The target is the STAS domain-containing protein from Endozoicomonas, and the binder is a nanobody; each chain is numbered sequentially as shown.

Target sequence: MVLVFDRLGENGVGSKETISGLFIKGFQESAIMQLERLAPGHFSLNGIVNFDNAVEVESEGRKLLEKDISPDGVLKVSLGNLLKGDSSTLSVCLSWIRLAQDKGGHLCLSDMPEELAALAKVCGIAPILQENSCS

Starting nanobody: QVQLVESGGGLVQAGGSLRLSCAASGIIFSKINMGWYRQAPGKERELVAGIRSGGSNTYYADSVKGRFTISRDNAKNTVYLQMNSLKPEDTAVYYCAALPDFFSDDYYWGQGTQVTVSS

The two are predicted to dock like this:
């Protein structure tokens, strides 16, 4: 409750302007966090990936990854620059792992945030992600 | 009680530089991801730069890559945005944000600081 009075409260404490105490609804998160190609076969998934943008992130990332997929090749995707996510983040990653496999290649993940790794355990997909961890 | 206090905004000519600061209190700063957002009149607030709690993992929007640098000083509970080669398009209110929970839509926001870039 206290966190909802941004415009009526003290500086910084009153920065949350909604009943929920958060500004999220009035300020949509743009899909500014995208899969970035750092070098051939090396990518970083950056920023925020959640239910609001997962379809777009998957679709745009798919186009980028397809250019580097080769039979018996390995694509590397770092997750270390993720700031926020949810179960849809895991779904996007699994979709890209499948994409690489369908084309005869392999996609591995590195630098998974602890929060996302814990979610993967709860969702029962930790073994799949471990199998596809970069080594 | 969480408080985020931005400073360092102002009027600057195109090509100039500004350094924004955000002092945080009421949180375990060293464990919290931080970000800078901006909002121009009539536009949605957008993430400009982000930095994970470990301090070495950073993100930048394409429009600011190579010009802006986010950093943090955990000893001072402060996050910075060094803004170089400023363009009129960078004119906005800049907001510091704390992202305390990776999964929730919960954010803590500062009151914002105005940056105006004149041609």

Every structure and every outcome described here comes from a model's prediction, and none of it has been measured in a laboratory.

What happens when two CDR3 residues change together, F102W and Y107R? In the starting design, F102 lies against a broad patch of the target: L82, L83, K84, G85, P113, E115 and L116. Y107 hydrogen-bonds to the target's E29 and rests on its K84. With both replacements made, predicted affinity increases, and this mutant becomes the incumbent, the design that later edits build on. W102 keeps most of the patch, losing only L116, while R107 forms a salt bridge with the target's E29 and lies along F27, despite sitting near the like-charged K84. A positive side chain facing E29 probably helps, but the pose also shifts and the two edits arrive together, so neither can claim the gain.

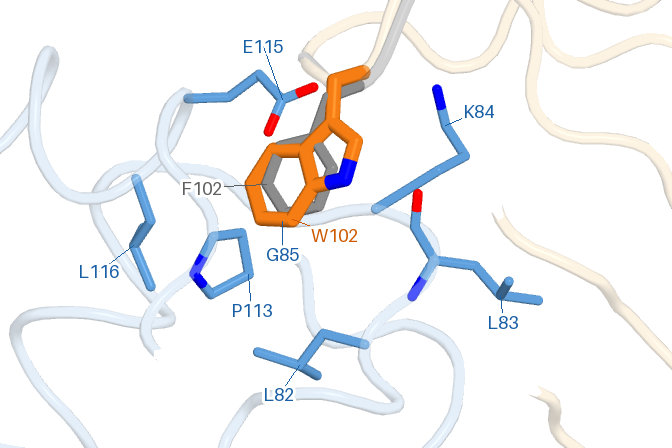
F102W, with the old side chain in gray, the new one in orange and the target's L82, L83, K84, G85, P113, E115 and L116 in blue. Only one of the repeated predictions is pictured each time, with dashes for its possible hydrogen bonds; the text counts only contacts that most of the models share.

Can two side chains be trimmed to serine at once, T58S in CDR2 and Y108S in CDR3? In the incumbent, T58 makes a hydrogen bond through its backbone to the target's N81, and Y108 rests on the target's F23. Predicted affinity decreases sharply, and the incumbent stays. The model does not settle on a reliable placement for this mutant, so there are no new contacts to read. Losing the aromatic ring beside F23 may contribute, but the pair cannot be separated.

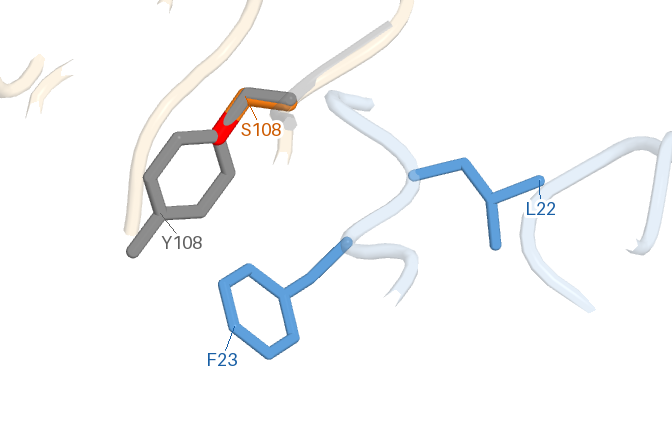
Y108S, laid onto the earlier design's pose, near the target's L22 and F23.

Does CDR2 position 59 need its aromatic ring, or will Y59V serve? Y59 sits against the target's N46, G47 and L83. With valine there, predicted affinity increases, and the mutant takes over as the incumbent. V59 touches I32, N46, G47, N81 and L83 on the target, and the side chain of the binder's R52 now hydrogen-bonds to the backbone of L82. A plausible reason is that a compact, nonpolar side chain suits the greasy I32 and L83 better than a large ring carrying a hydroxyl.

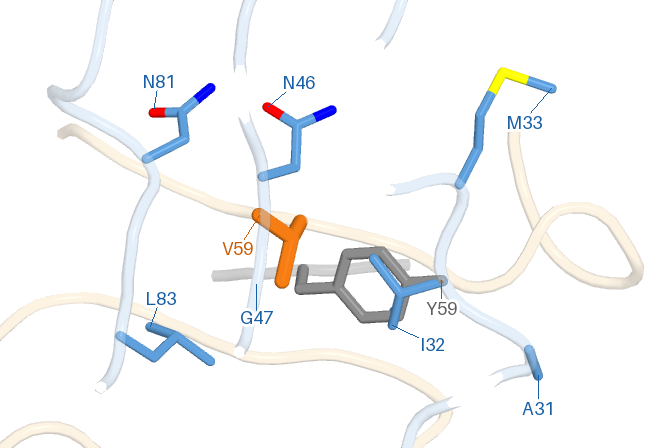
Y59V beside the target's A31, I32, M33, N46, G47, N81 and L83.

Next door, could a bigger side chain reach more of the target, as in T58Y? T58 only grazes the target's N81. Predicted affinity decreases, so the incumbent is kept. Y58 finds nothing new and still only skims N81. The one other change is that the binder's D105 no longer sits near the target's like-charged D52, which would normally be welcome. The contacts do not explain this loss.

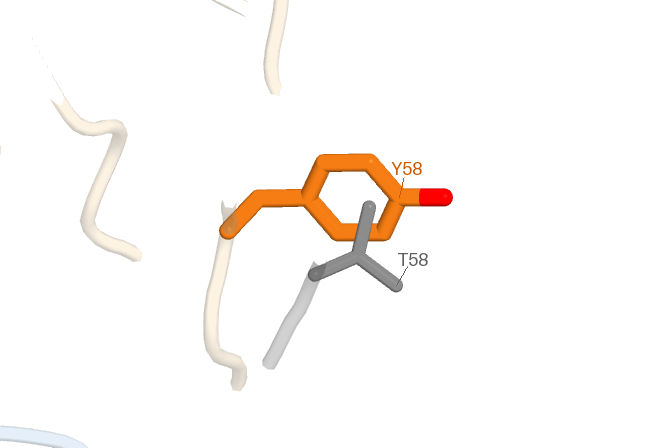
T58Y, with no target residue close enough to be drawn.

What if a CDR3 aromatic is removed altogether, as in F103G? F103 rests against the target's G85, D86, E115 and L119. Predicted affinity increases by a large margin, and this mutant becomes the incumbent. G103 keeps just a backbone-to-backbone hydrogen bond with G85, but the pose shifts and contacts appear elsewhere: N33 hydrogen-bonds to the target's E115, R45 pairs backbone to backbone with G26, and L47 rests on I48. V59 gives up G47. Perhaps the bulky ring was holding the two surfaces apart, though this is only an inference from its size.

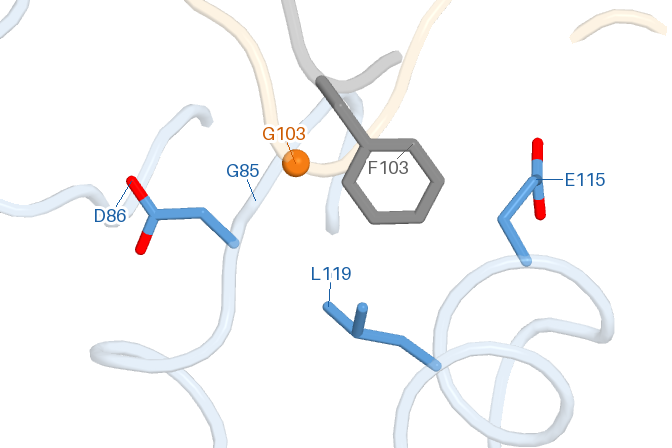
F103G beside the target's G85, D86, E115 and L119.

How much does the arginine in CDR2 matter, if R52G strips it back to a hydrogen? R52 forms a salt bridge with the target's E115, hydrogen-bonds to the backbone of L82 and lies against P113. Predicted affinity decreases severely, and the incumbent holds. G52 merely brushes L83. Hydrogen bonds elsewhere vanish too: N33 to E115, N57 to N81, and W102 to the backbone of L83. Glycine has no charge to offer E115, which is the likeliest source of the trouble.

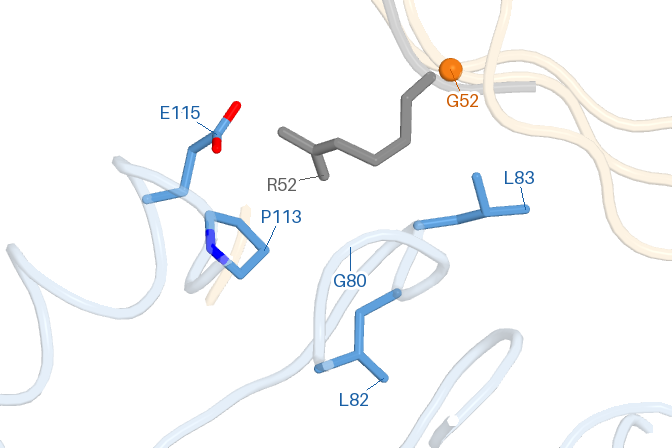
R52G beside the target's G80, L82, L83, P113 and E115.

Is the positive charge at CDR3 position 107 useful by itself, or will a small polar residue do, as in R107S? R107 pairs with the target's E29 in a salt bridge and lies against F27 and K84. Predicted affinity decreases, and the incumbent remains. S107 has only a glancing contact with K84. The pose shifts as well, costing Y37 its hydrogen bond to E29 and R45 its contacts with G26 and F27. Serine is uncharged and short, so it probably cannot replace the arginine's pairing with E29.

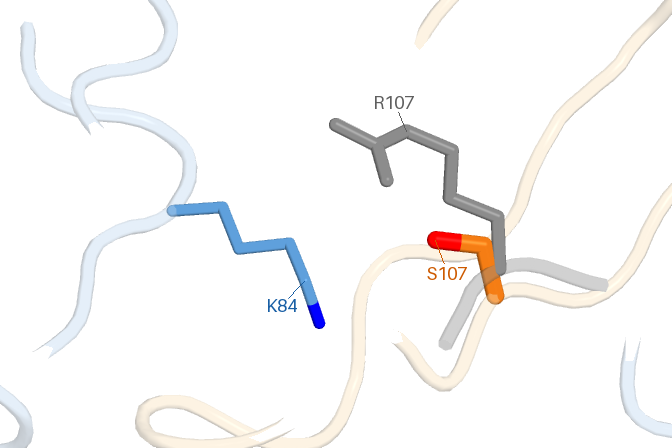
R107S, with the old binder laid onto the new pose, beside the target's K84.

With the rest of the binder now changed, does tyrosine fit better at position 59, as in V59Y? V59 rests on the target's I32, N46, N81 and L83. Predicted affinity decreases, and the incumbent is retained. Y59 touches only N46 and G47, leaving I32 and L83 behind. The pose shifts, framework residues R45 and L47 lose backbone hydrogen bonds to the target's G26 and Q28, and D105 comes near the like-charged D86. The larger, more polar side chain seems a poorer match for this spot.

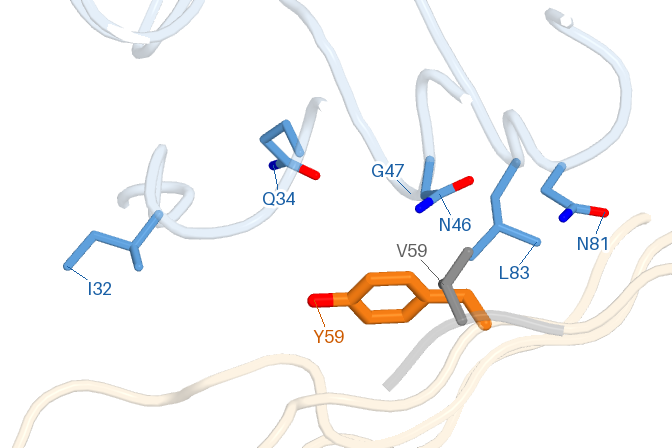
V59Y beside the target's I32, Q34, N46, G47, N81 and L83.

Does the CDR3 aromatic at position 102 have to be tryptophan, or is W102F enough? W102 covers the target's L82, L83, K84, G85, P113, E115 and L116, and its side chain hydrogen-bonds to the backbone of L83. Predicted affinity barely changes, so the incumbent stays in place. F102 covers the same seven residues without that hydrogen bond, and D101 loses its backbone hydrogen bond to K84. A large aromatic surface is probably what counts most here, and both residues supply it.

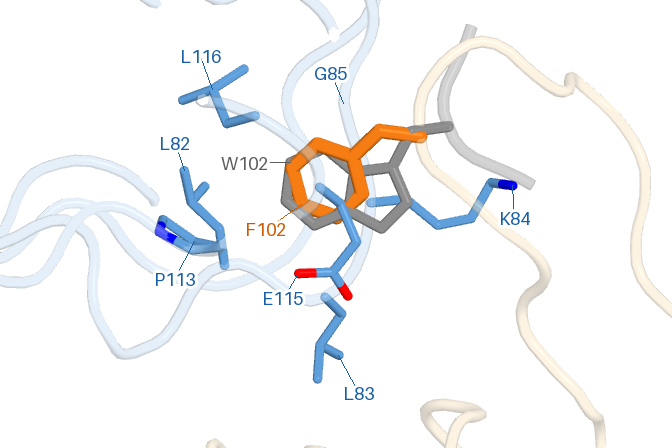
W102F beside the target's L82, L83, K84, G85, P113, E115 and L116.

What if the charge at position 52 is reversed, as in R52E? The arginine being replaced pairs with the target's E115, hydrogen-bonds to the backbone of L82 and touches P113. Predicted affinity decreases drastically, and the incumbent is unchanged. The model gives no dependable placement for this mutant, so its contacts cannot be described. Two negative side chains facing each other would be expected to repel.

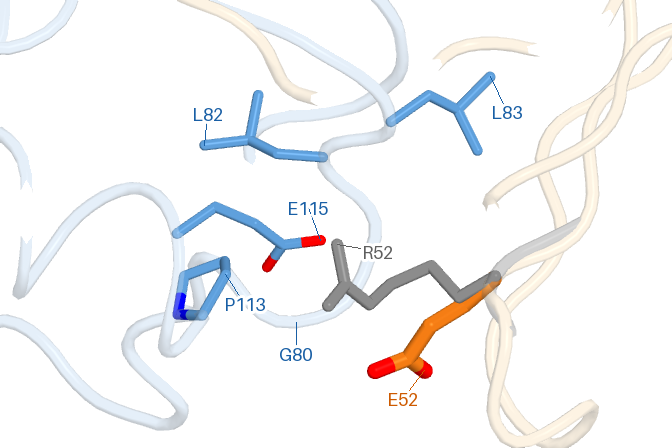
R52E, laid onto the earlier design's pose, beside the target's G80, L82, L83, P113 and E115.

Could a greasy side chain at position 52 work when CDR3 changes too, as in R52L with D105E? R52 has the same three partners as before, E115, L82 and P113, while D105 sits near the target's like-charged D52. Predicted affinity decreases by a wide margin, and the incumbent survives. Again no trustworthy placement emerges. Leucine cannot form a salt bridge with E115, which may matter, but D105E is present too and its share is unknown.

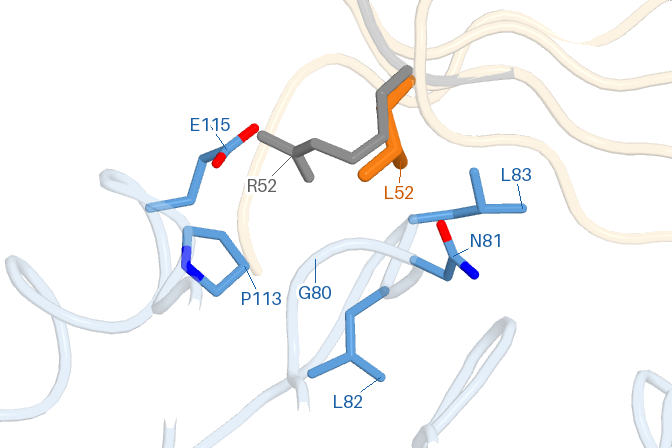
R52L, laid onto the earlier design's pose, beside the target's G80, N81, L82, L83, P113 and E115.

Would a small polar residue keep enough of what position 52 does, as in R52S? At stake are the same salt bridge to E115, the hydrogen bond to L82's backbone and the contact with P113. Predicted affinity decreases heavily, and the incumbent stands. S52 just skims L83, and the hydrogen bonds from N33 to E115 and from W102 to L83's backbone disappear. Being polar is apparently not enough without a positive charge.

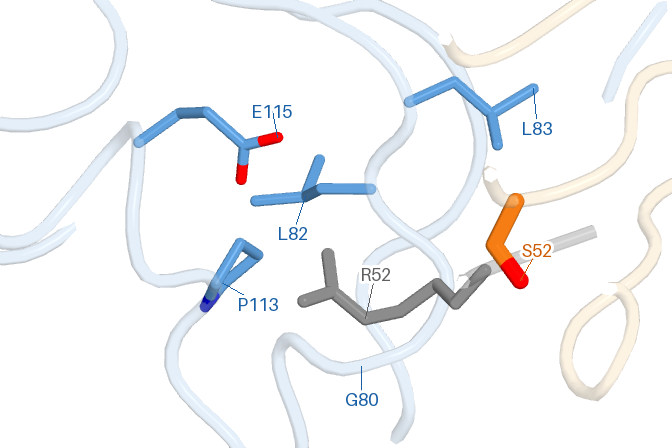
R52S beside the target's G80, L82, L83, P113 and E115.

Can position 59 take the largest aromatic, as in V59W? V59 nestles among the target's I32, N46, N81 and L83. Predicted affinity decreases greatly, so the incumbent carries on. W59 touches only N46, the pose shifts, and R45 and L47 lose their backbone hydrogen bonds to Q28. Tryptophan is nonpolar enough for the site, so sheer size is the likelier problem.

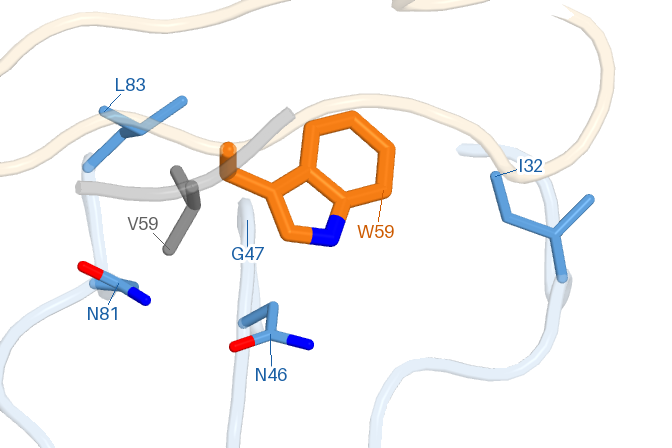
V59W beside the target's I32, N46, G47, N81 and L83.

What do two conservative replacements do together, T58S and L99I? T58 makes slight contact with the target's N81, and L99, in CDR3, rests on L83 and K84. Predicted affinity decreases, and the incumbent persists. S58 still has only slight contact with N81, while I99 keeps K84 but loses L83. Hydrogen bonds from N33 to E115, R45 to G26 and G103 to G85 also go. The weaker hold on L83 may play a part, but the two edits cannot be told apart.

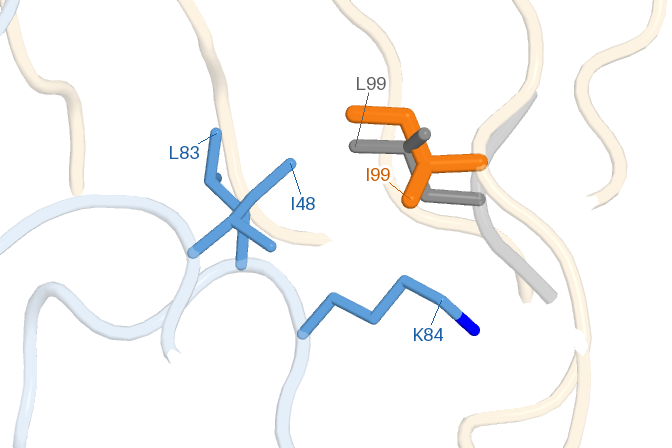
L99I beside the target's I48, L83 and K84.

Is a slightly larger aliphatic acceptable at position 59 if position 99 turns polar, as in V59L with L99T? V59 touches the target's I32, N46, N81 and L83; L99 touches L83 and K84. Predicted affinity decreases markedly, and the incumbent is kept. L59 retains I32, N46 and L83, while T99 holds only K84. Y37 loses its hydrogen bond to E29, and R45 and L47 lose backbone bonds to G26 and Q28. Threonine's more polar side chain may suit L83 less well, though the blame cannot be divided.

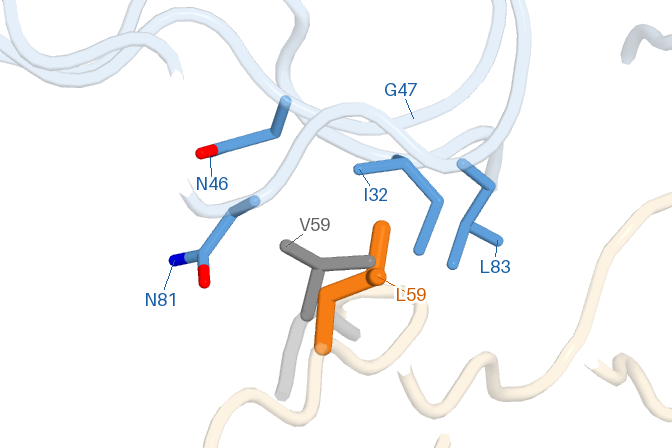
V59L beside the target's I32, N46, G47, N81 and L83.

Does the CDR3 acid at position 106 matter, or can D106S stand in? D106 hydrogen-bonds to the target's K84 through its backbone, not its side chain. Predicted affinity hardly moves, so the incumbent remains. S106 makes the same backbone bond, although R45 loses its own with G26. That fits a position where the side chain contributes little.

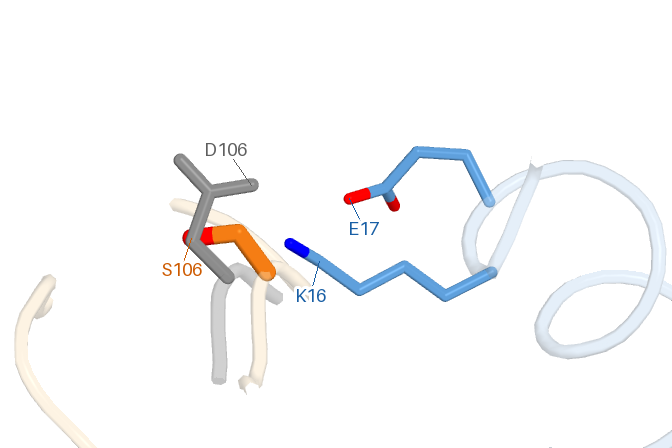
D106S near the target's K16 and E17.

Will a rigid, uncharged residue do at position 107, as in R107P? The arginine holds the target's E29 in a salt bridge and lies against F27 and K84. Predicted affinity decreases, and the incumbent is not displaced. P107 makes no lasting contact with the target. D62 and D105 gain backbone hydrogen bonds to A31 and K84, but Y37 loses E29 and R45 loses G26 and F27. Proline has no charge to pair with E29, which probably outweighs those gains.

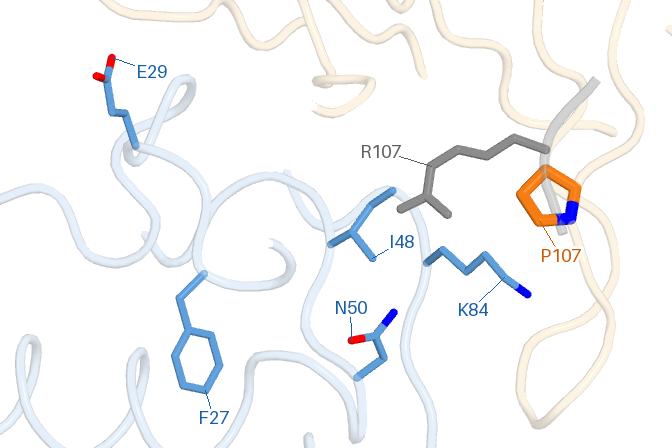
R107P beside the target's F27, E29, I48, N50 and K84.

The overall best is therefore the mutant carrying Y59V, F102W, F103G and R107 in place of Y107, with predicted affinity far above that of the starting design.

Best design: QVQLVESGGGLVQAGGSLRLSCAASGIIFSKINMGWYRQAPGKERELVAGIRSGGSNTVYADSVKGRFTISRDNAKNTVYLQMNSLKPEDTAVYYCAALPDWGSDDRYWGQGTQVTVSS

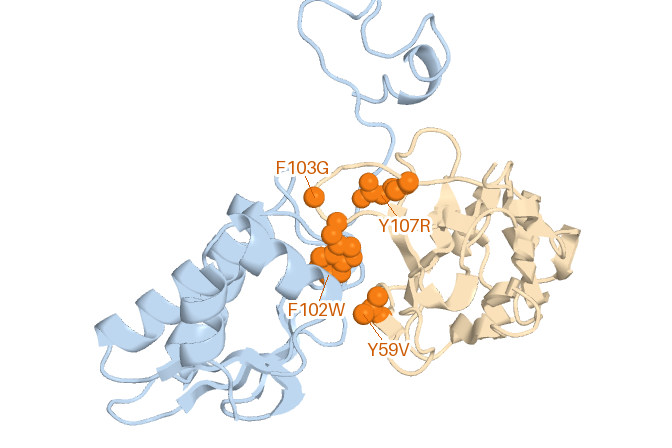
The whole complex, with the target in pale blue, the binder in pale orange and the side chains that differ from the start as orange spheres.

What does this target want from a binder? The predictions favor arginine at position 52 above all, where it can pair with the target's E115: glycine, serine and glutamate each cost a great deal, as does leucine alongside D105E. At position 59 they favor compact, nonpolar valine against I32 and L83; tyrosine and tryptophan do worse, and leucine was tried only with L99T. Position 102 wants a large aromatic over the L82 to L116 patch, with tryptophan and phenylalanine nearly equal. Position 107 favors a positive charge facing E29 over serine or proline, though its advantage over the original tyrosine was never isolated from F102W.

At position 103, glycine is strongly favored over phenylalanine, the only alternative tried, so bulk there looks unwise. T58 is best left alone, although the reason is unclear, and L99 is a reasonable default whose replacements were never tested singly. Position 106 tolerates serine, making it a freer place to vary. The broad advice is to match the target's acids with positive charge, keep the aromatic cover at 102, and avoid bulk at 59 and 103.